Mutations in a minibinder against a PadR-like transcriptional regulator

The target was a bacterial transcriptional regulator of the PadR-like family, possibly a single domain of the protein.

Target sequence: MTKINKELLKGSSDILLLKILADKPLYGYEIAKQIKQLSDDVLAMGEGTLYPLLHRLEQAKLLESFWQDANGRKRKYYALTAQGKKILETKTAEWKAFTEAINSIVS

The site was a largely hydrophobic surface formed by several helices and a loop, bordered by charged side chains. The binder was a helical miniprotein of 65 residues.

Starting sequence: SPDDDWLGFTPEEIELHDIAFAGFAFALFEAKRNPTRRTRRRLRRAAANYQDVHEVLRARARRRQ

Backbone model:
């Protein structure tokens, strides 16, 4: 079983990042802080580690970015697009259906 | 800047980075849904693996700079 379905695995990455951004636009530091909090401090990362992941989602048109002043400093914010919100809903439903199917088998 | 670190990643390196992060995300969701010692241990391992992959790729990119 070394050939695990990459789509299912990658779906987890997309769900996490899109869900963090679902409420409002955030910039890299804020996204990294939420990942740290969600993991109970297991993963602390610099904002630079996120940019390859965010760039991929932006190229896929699931995110958009813009510069905004925050206390005299320009920050690059990321926000869900309409397509990003739709994909988050779809992938979340798929993930929930998968976990429910697994639970029904192993009960 | 942190942005400059990833600009030197090859397409293969970007894929490795994405896969490692996805492994962390999956372990996080498992630990949130079923919080046990086993799922938390898997989460810690996945987080450590992601950090190791990132650091290796960053070091390689810096040497090409």
């Amino acid at each position: 079983m070394t050939k695990i379905n990459k789509e299912l695995l990658k779906g987890s990455s997309d769900i996490l990042l899109l869900k963090i951004l679902a409420d409002k636009p955030l910039y890299g530091y804020e996204i990294a802080k939420q990942i740290k909090q969600l993991s109970d401090d297991v993963l602390a990362m610099g904002e630079g580690t996120l940019y390859p992941l965010l760039h991929r989602l932006e190229q896929a048109k699931l995110l958009e970015s813009f510069w905004q002043d925050a206390n005299g400093r320009k920050r690059k914010y990321y926000a869900l697009t309409a397509q990003g919100k739709k994909i988050l809903e779809t992938k979340t439903a798929e993930w929930k259906a998968f976990t429910e199917a697994i639970n029904s088998i192993v009960s | 800047s942190p942005d400059d670190d990833w600009l030197g990643f090859t397409p293969e390196e970007i894929e490795l980075h994405d896969i490692a992060f996805a492994g962390f995300a999956f372990a996080l969701f498992e630990a949130k849904r079923n919080p046990t010692r086993r799922t938390r241990r898997r989460l810690r391992r996945a987080a450590a693996n992601y950090q190791d992959v990132h650091e290796v790729l960053r070091a390689r990119a810096r040497r090409r700079q």

Binder helix 2 laid F21, F24, A25, L28 and F29 around target L16, helix 3 covered the target loop containing V42 and L43, and helix 1 met target Y51 and P52. All structures and effects on binding were computed from a model's assessment of the interface, not measured. Each variant was made from, and compared with, the best design so far, called the incumbent.

1. D3L with W6I was strongly disfavored by the calculation. In binder helix 1, D3 had touched target Y51, while W6 had rested on Y51 and P52. The variant could not be placed reliably on the target. Isoleucine may have been a poor substitute for the broad tryptophan ring, but neither mutation was tested alone.

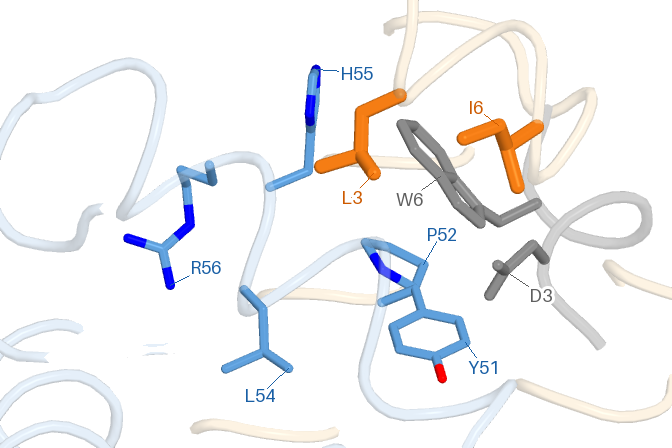
D3L and W6I overlaid on the earlier pose near target Y51, P52 and H55, with old side chains gray, new ones orange and target residues blue. These views use one predicted model apiece and draw its polar contacts as dashes; some don't hold up in repeat predictions, and the text doesn't count them.

2. With D18T, computed binding went up sharply, and this variant became the incumbent. The aspartate in binder helix 2 had touched target L53 and formed a salt bridge with R56; threonine lay against target K10 and R56. Elsewhere, binder R40 gained a salt bridge with target D40. Burying a charge is costly, so a neutral side chain may have suited this edge of the hydrophobic surface better.

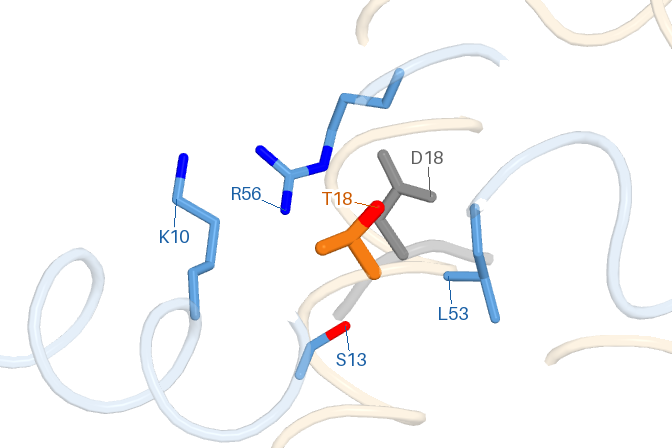
D18T among target K10, S13, L53 and R56.

3. The modelled interface deteriorated severely with E15F and F21L. In binder helix 2, E15 had paired with target K6 and K10, and F21 had filled a pocket including target L16, L17, I35 and L53. No dependable pose emerged. Losing the charge pairing, underfilling the pocket or both could have been responsible.

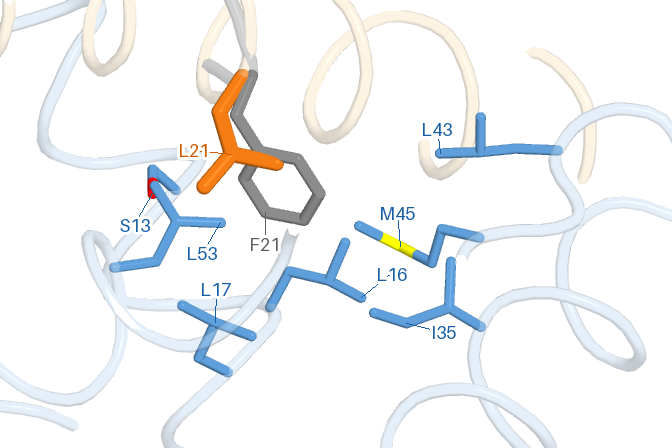
F21L superimposed on the earlier pose, with target L16, L17, I35 and L53.

4. L28I with F29M was far inferior by the score. In binder helix 2, I28 kept the leucine's target partners, L16, L38 and S39, while M29 retained S12 and I15 but exchanged L16 for W95. Binder F9 and H17 also lost contact with target P52. Branching near the backbone at 28, or losing the rigid ring at 29, may have disturbed the fit.

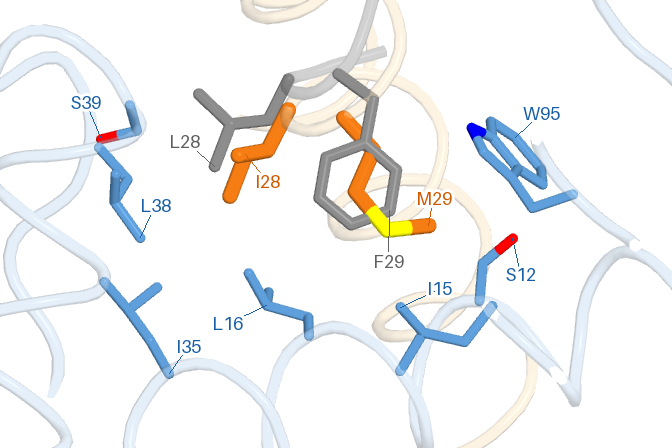
L28I and F29M beside target I15, L16, L38 and W95.

5. Computed binding went down steeply with F21S and Y50H. Binder F21 had occupied the hydrophobic pocket, and Y50, in helix 3, had covered target L43, M45 and T49. The variant's placement was too uncertain to assign contacts. Both replacements were smaller and more polar, which probably left too little nonpolar surface to hold the helices on the target.

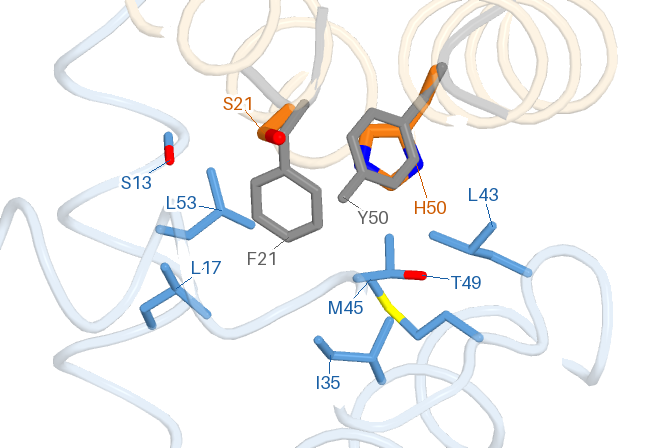
F21S and Y50H laid onto the earlier pose near target L17, I35, M45 and T49.

6. The calculation favored E13D with Y50F, and both were carried forward. Position 13 in binder helix 2 made no consistent target contact with either side chain. F50 stayed against target L43, M45 and T49 but lacked the tyrosine's hydrogen bond to the T49 backbone, which now bonded to binder H17. The hydroxyl thus appeared dispensable, although the gain could not be assigned to either mutation.

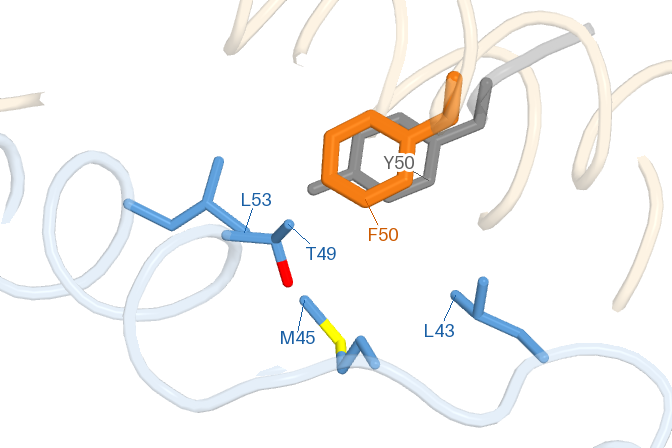
Y50F with target L43, M45, T49 and L53.

7. G8S with A22G improved the modelled interface, giving a new incumbent. Position 8 in binder helix 1 had no lasting target contact before or after. In helix 2, A22 had leaned on target L9, whereas glycine only grazed L9, S12 and S13. Binder I19 and F26 gained contacts with target L9 and L8, respectively. Removing the methyl group may have let the helices settle together, though G8S could also have contributed.

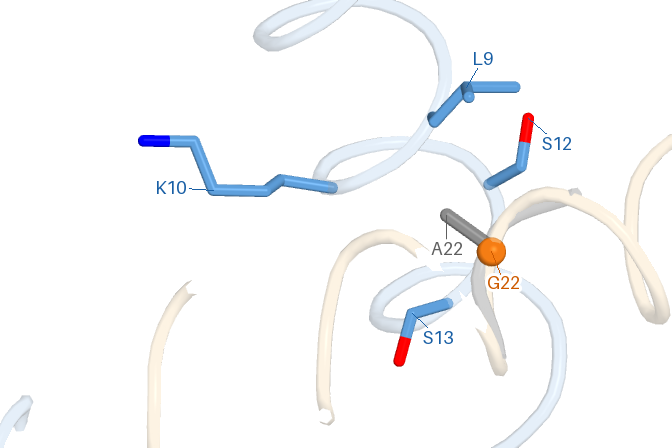
A22G opposite target L9, K10, S12 and S13.

8. G22V was inferior by the score. Valine pressed against target L9, K10 and S13 where glycine had made little contact, but binder I19 lost target L9 and K10, and binder I14 lost target R56. The added bulk seemed to buy local contact at its neighbors' expense.

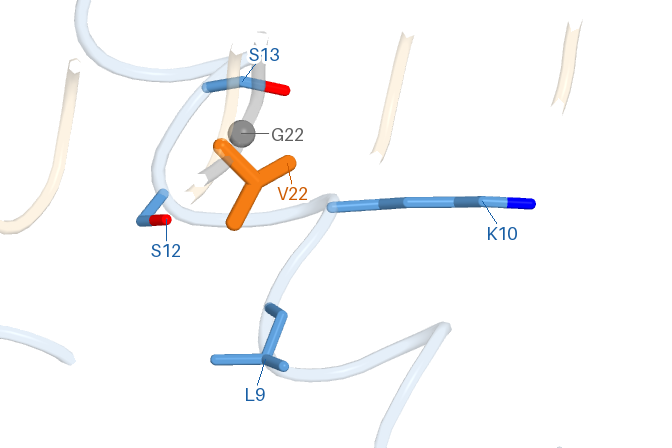
G22V facing target L9, K10, S12 and S13.

9. E15D with H17L left computed binding essentially unchanged, so the incumbent stayed. Binder D15 preserved the salt bridge to target K10. In the same helix, L17 kept the histidine's contacts with target P52 and L53 but lost those with T49, including the backbone hydrogen bond. That bond apparently added little overall.

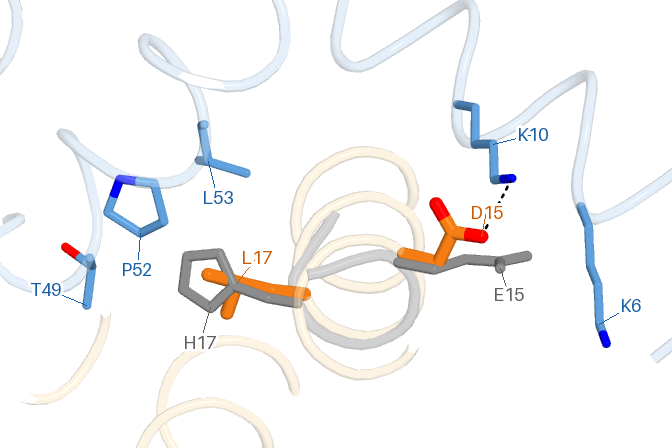
E15D and H17L near target K10, T49, P52 and L53.

10. H17M with A25M was disfavored by the calculation. Binder M17 touched target T49 and P52 but gave up L53 and the hydrogen bond. M25 extended beyond alanine's target partners, S12 and L16, to W95, while binder F24 and L28 lost target L16 and binder F21 lost target I35. Crowding at 25 was a plausible cause, though it was not isolated.

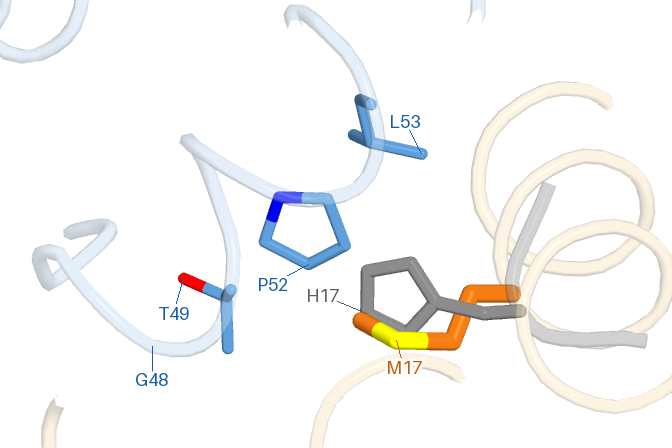
H17M beside target G48, T49, P52 and L53.

11. By the score, E15D with H17A was about level with the incumbent and was not retained. Binder D15 again paired with target K10, while A17 lost target T49 and P52 and merely brushed L53. New contacts from binder D3 to target G48 and binder F9 to target P52 may have compensated.

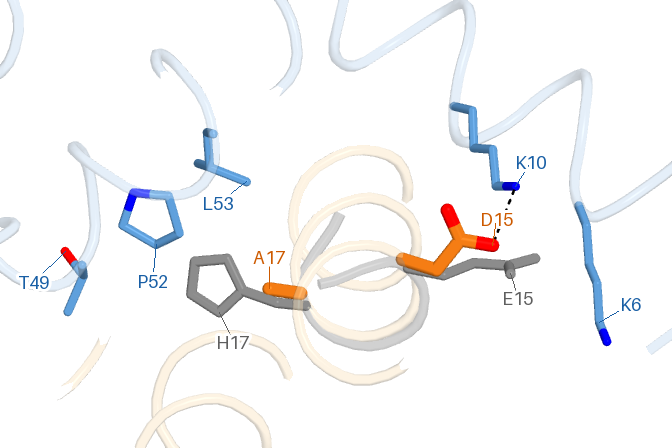
E15D and H17A with target K10, T49, P52 and L53.

12. E15D alone made no appreciable difference to computed binding, and the incumbent stood. The shorter binder side chain still formed the salt bridge with target K10 and also lay against it, suggesting that either acid could reach this flexible lysine.

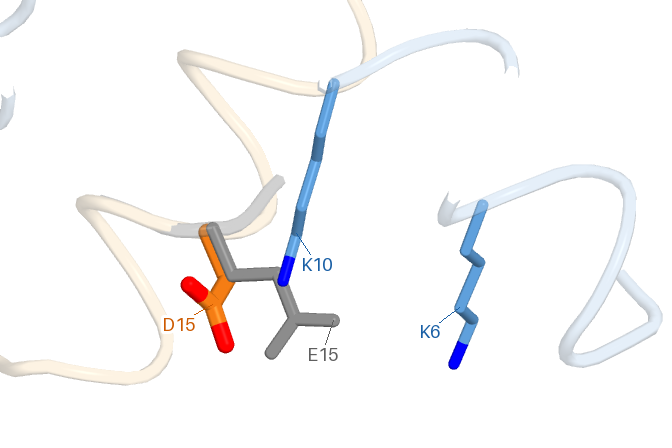
E15D next to target K6 and K10.

13. The calculation was indifferent to R33V, which was not carried forward. The arginine, late in binder helix 2, had only skimmed target W95 and T99. Valine made nonpolar contact with W95, but this apparently counted for little at the margin of the site.

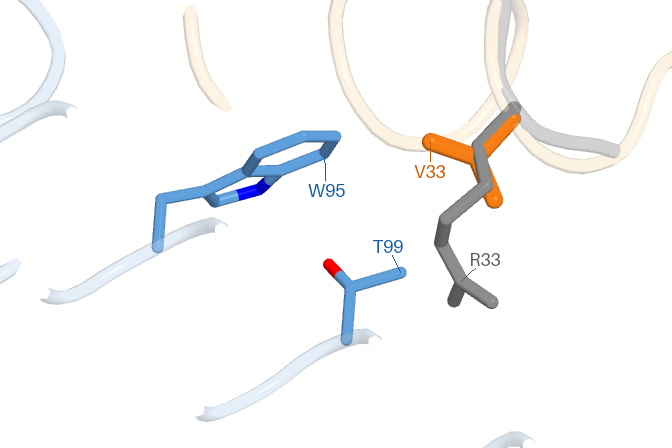
R33V near target W95 and T99.

14. With A25Y and L28V, the modelled interface deteriorated greatly. Binder Y25 kept target S12 and L16 and reached W95, while the shorter V28 held L38 and S39 but lost L16. Binder F24 also lost target L16, and binder F29 lost target S12 and I15. The tyrosine may have wedged the helices apart, with valine possibly adding to the damage.

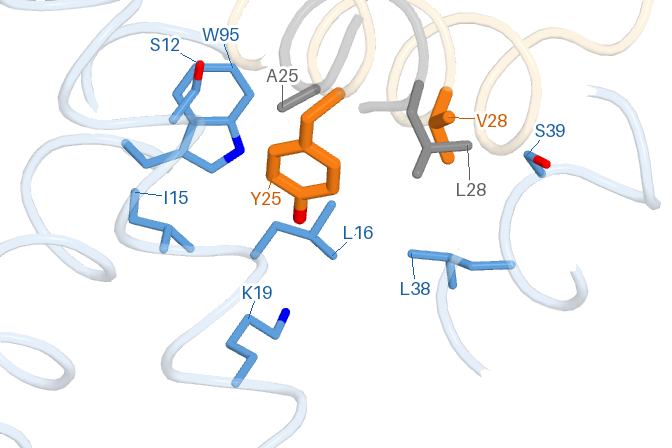
A25Y and L28V among target S12, L16, L38 and W95.

15. I19F with A25K was heavily disfavored by the calculation. In binder helix 2, I19 had contacted target M1, K6, L9 and K10, and A25 had nestled against target S12 and L16. The model found no trustworthy arrangement for the variant. A long, charged lysine probably fitted poorly in alanine's space, although the larger ring at 19 could also have interfered.

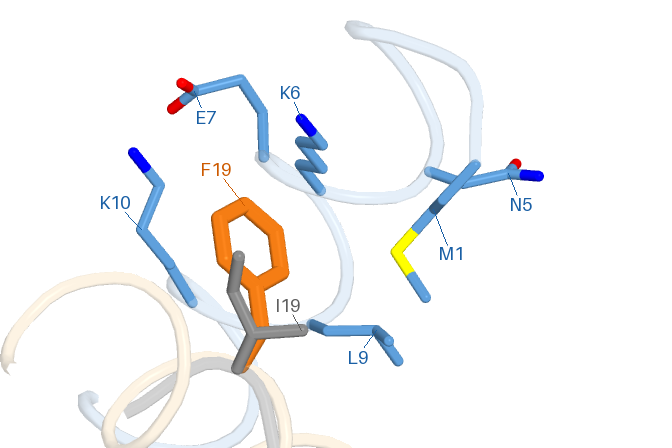
I19F overlaid on the earlier pose beside target M1, K6, L9 and K10.

16. Computed binding went down with F21L and F29D. Binder L21 retained target S13, L16, L17 and L53 but no longer reached I35, L43 or M45. Binder D29 formed a hydrogen bond with target W95 while giving up the ring's contacts with S12, I15 and L16. The new bond presumably could not repay the hydrophobic contact lost across both positions.

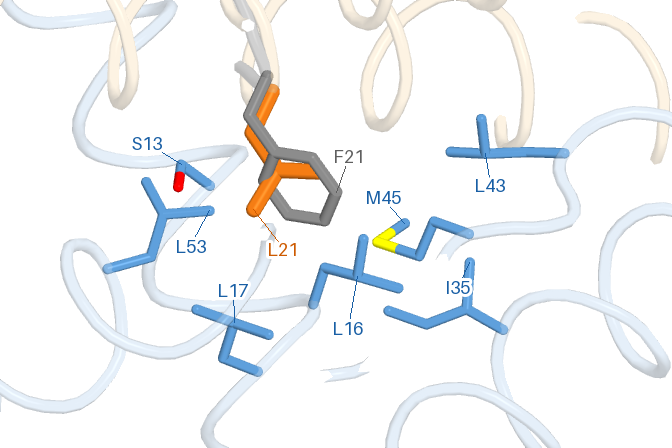
F21L surrounded by target L16, L17, I35, L43, M45 and L53.

17. G22H proved inferior to the incumbent by the score. Unlike glycine, histidine sat firmly against target L9, K10 and S13, with hydrogen bonds to S13 and the K10 backbone. However, binder E15 lost its salt bridge to target K10, binder T18 lost the same lysine, and binder I14 lost target R56. As with valine, bulk here seemed to displace neighboring interactions.

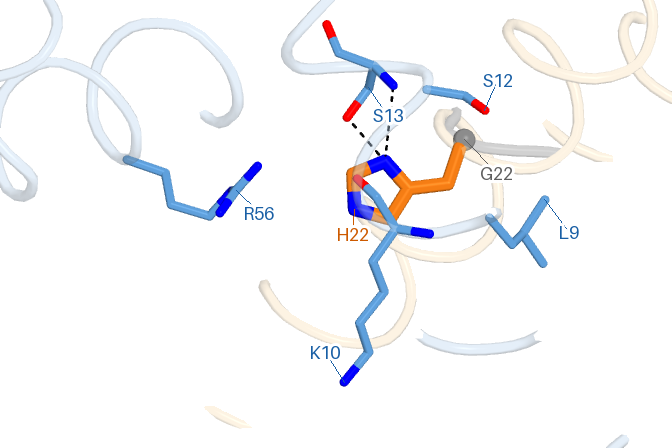
G22H with target L9, K10, S13 and R56.

The best design overall was variant 7, which carried G8S, E13D, D18T, A22G and Y50F. It was far superior to the start by the score, and its interface was predicted with confidence.

Final sequence: SPDDDWLSFTPEDIELHTIAFGGFAFALFEAKRNPTRRTRRRLRRAAANFQDVHEVLRARARRRQ

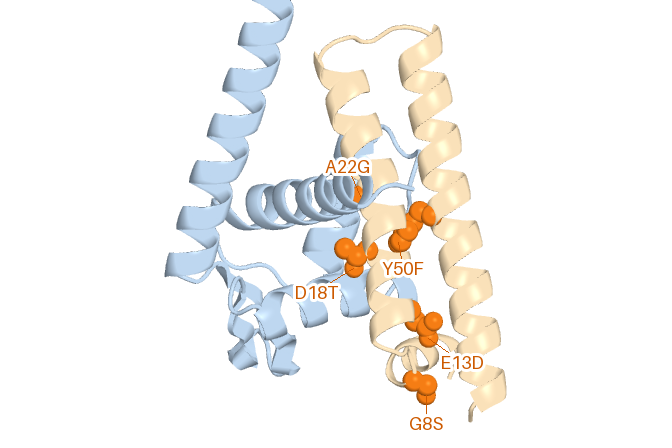
The whole final complex, with the target pale blue, the binder pale orange and side chains that differ from the start as orange spheres.

The predictions favored a binder with a closely fitted hydrophobic face. Binder F21 filled the pocket between target L17, I35 and L53, while F24, L28 and F29 surrounded target L16, F50 covered target L43 and M45, and W6 rested on target Y51 and P52. Variants that gave up these large rings or altered L28 were disfavored, although the evidence came from paired mutations and F24 was never varied.

Between the large side chains, the calculation preferred small ones: glycine at binder position 22 and, judging from paired mutations, alanine at 25. Neutral threonine was strongly favored over aspartate at 18. Binder position 15 accepted either acid opposite target K10, and positions 17 and 33 tolerated some variety. The predictions argued against adding bulk at 22 or 25, placing charged or polar residues on the hydrophobic face, and accepting a new hydrogen bond at the cost of the surrounding fit.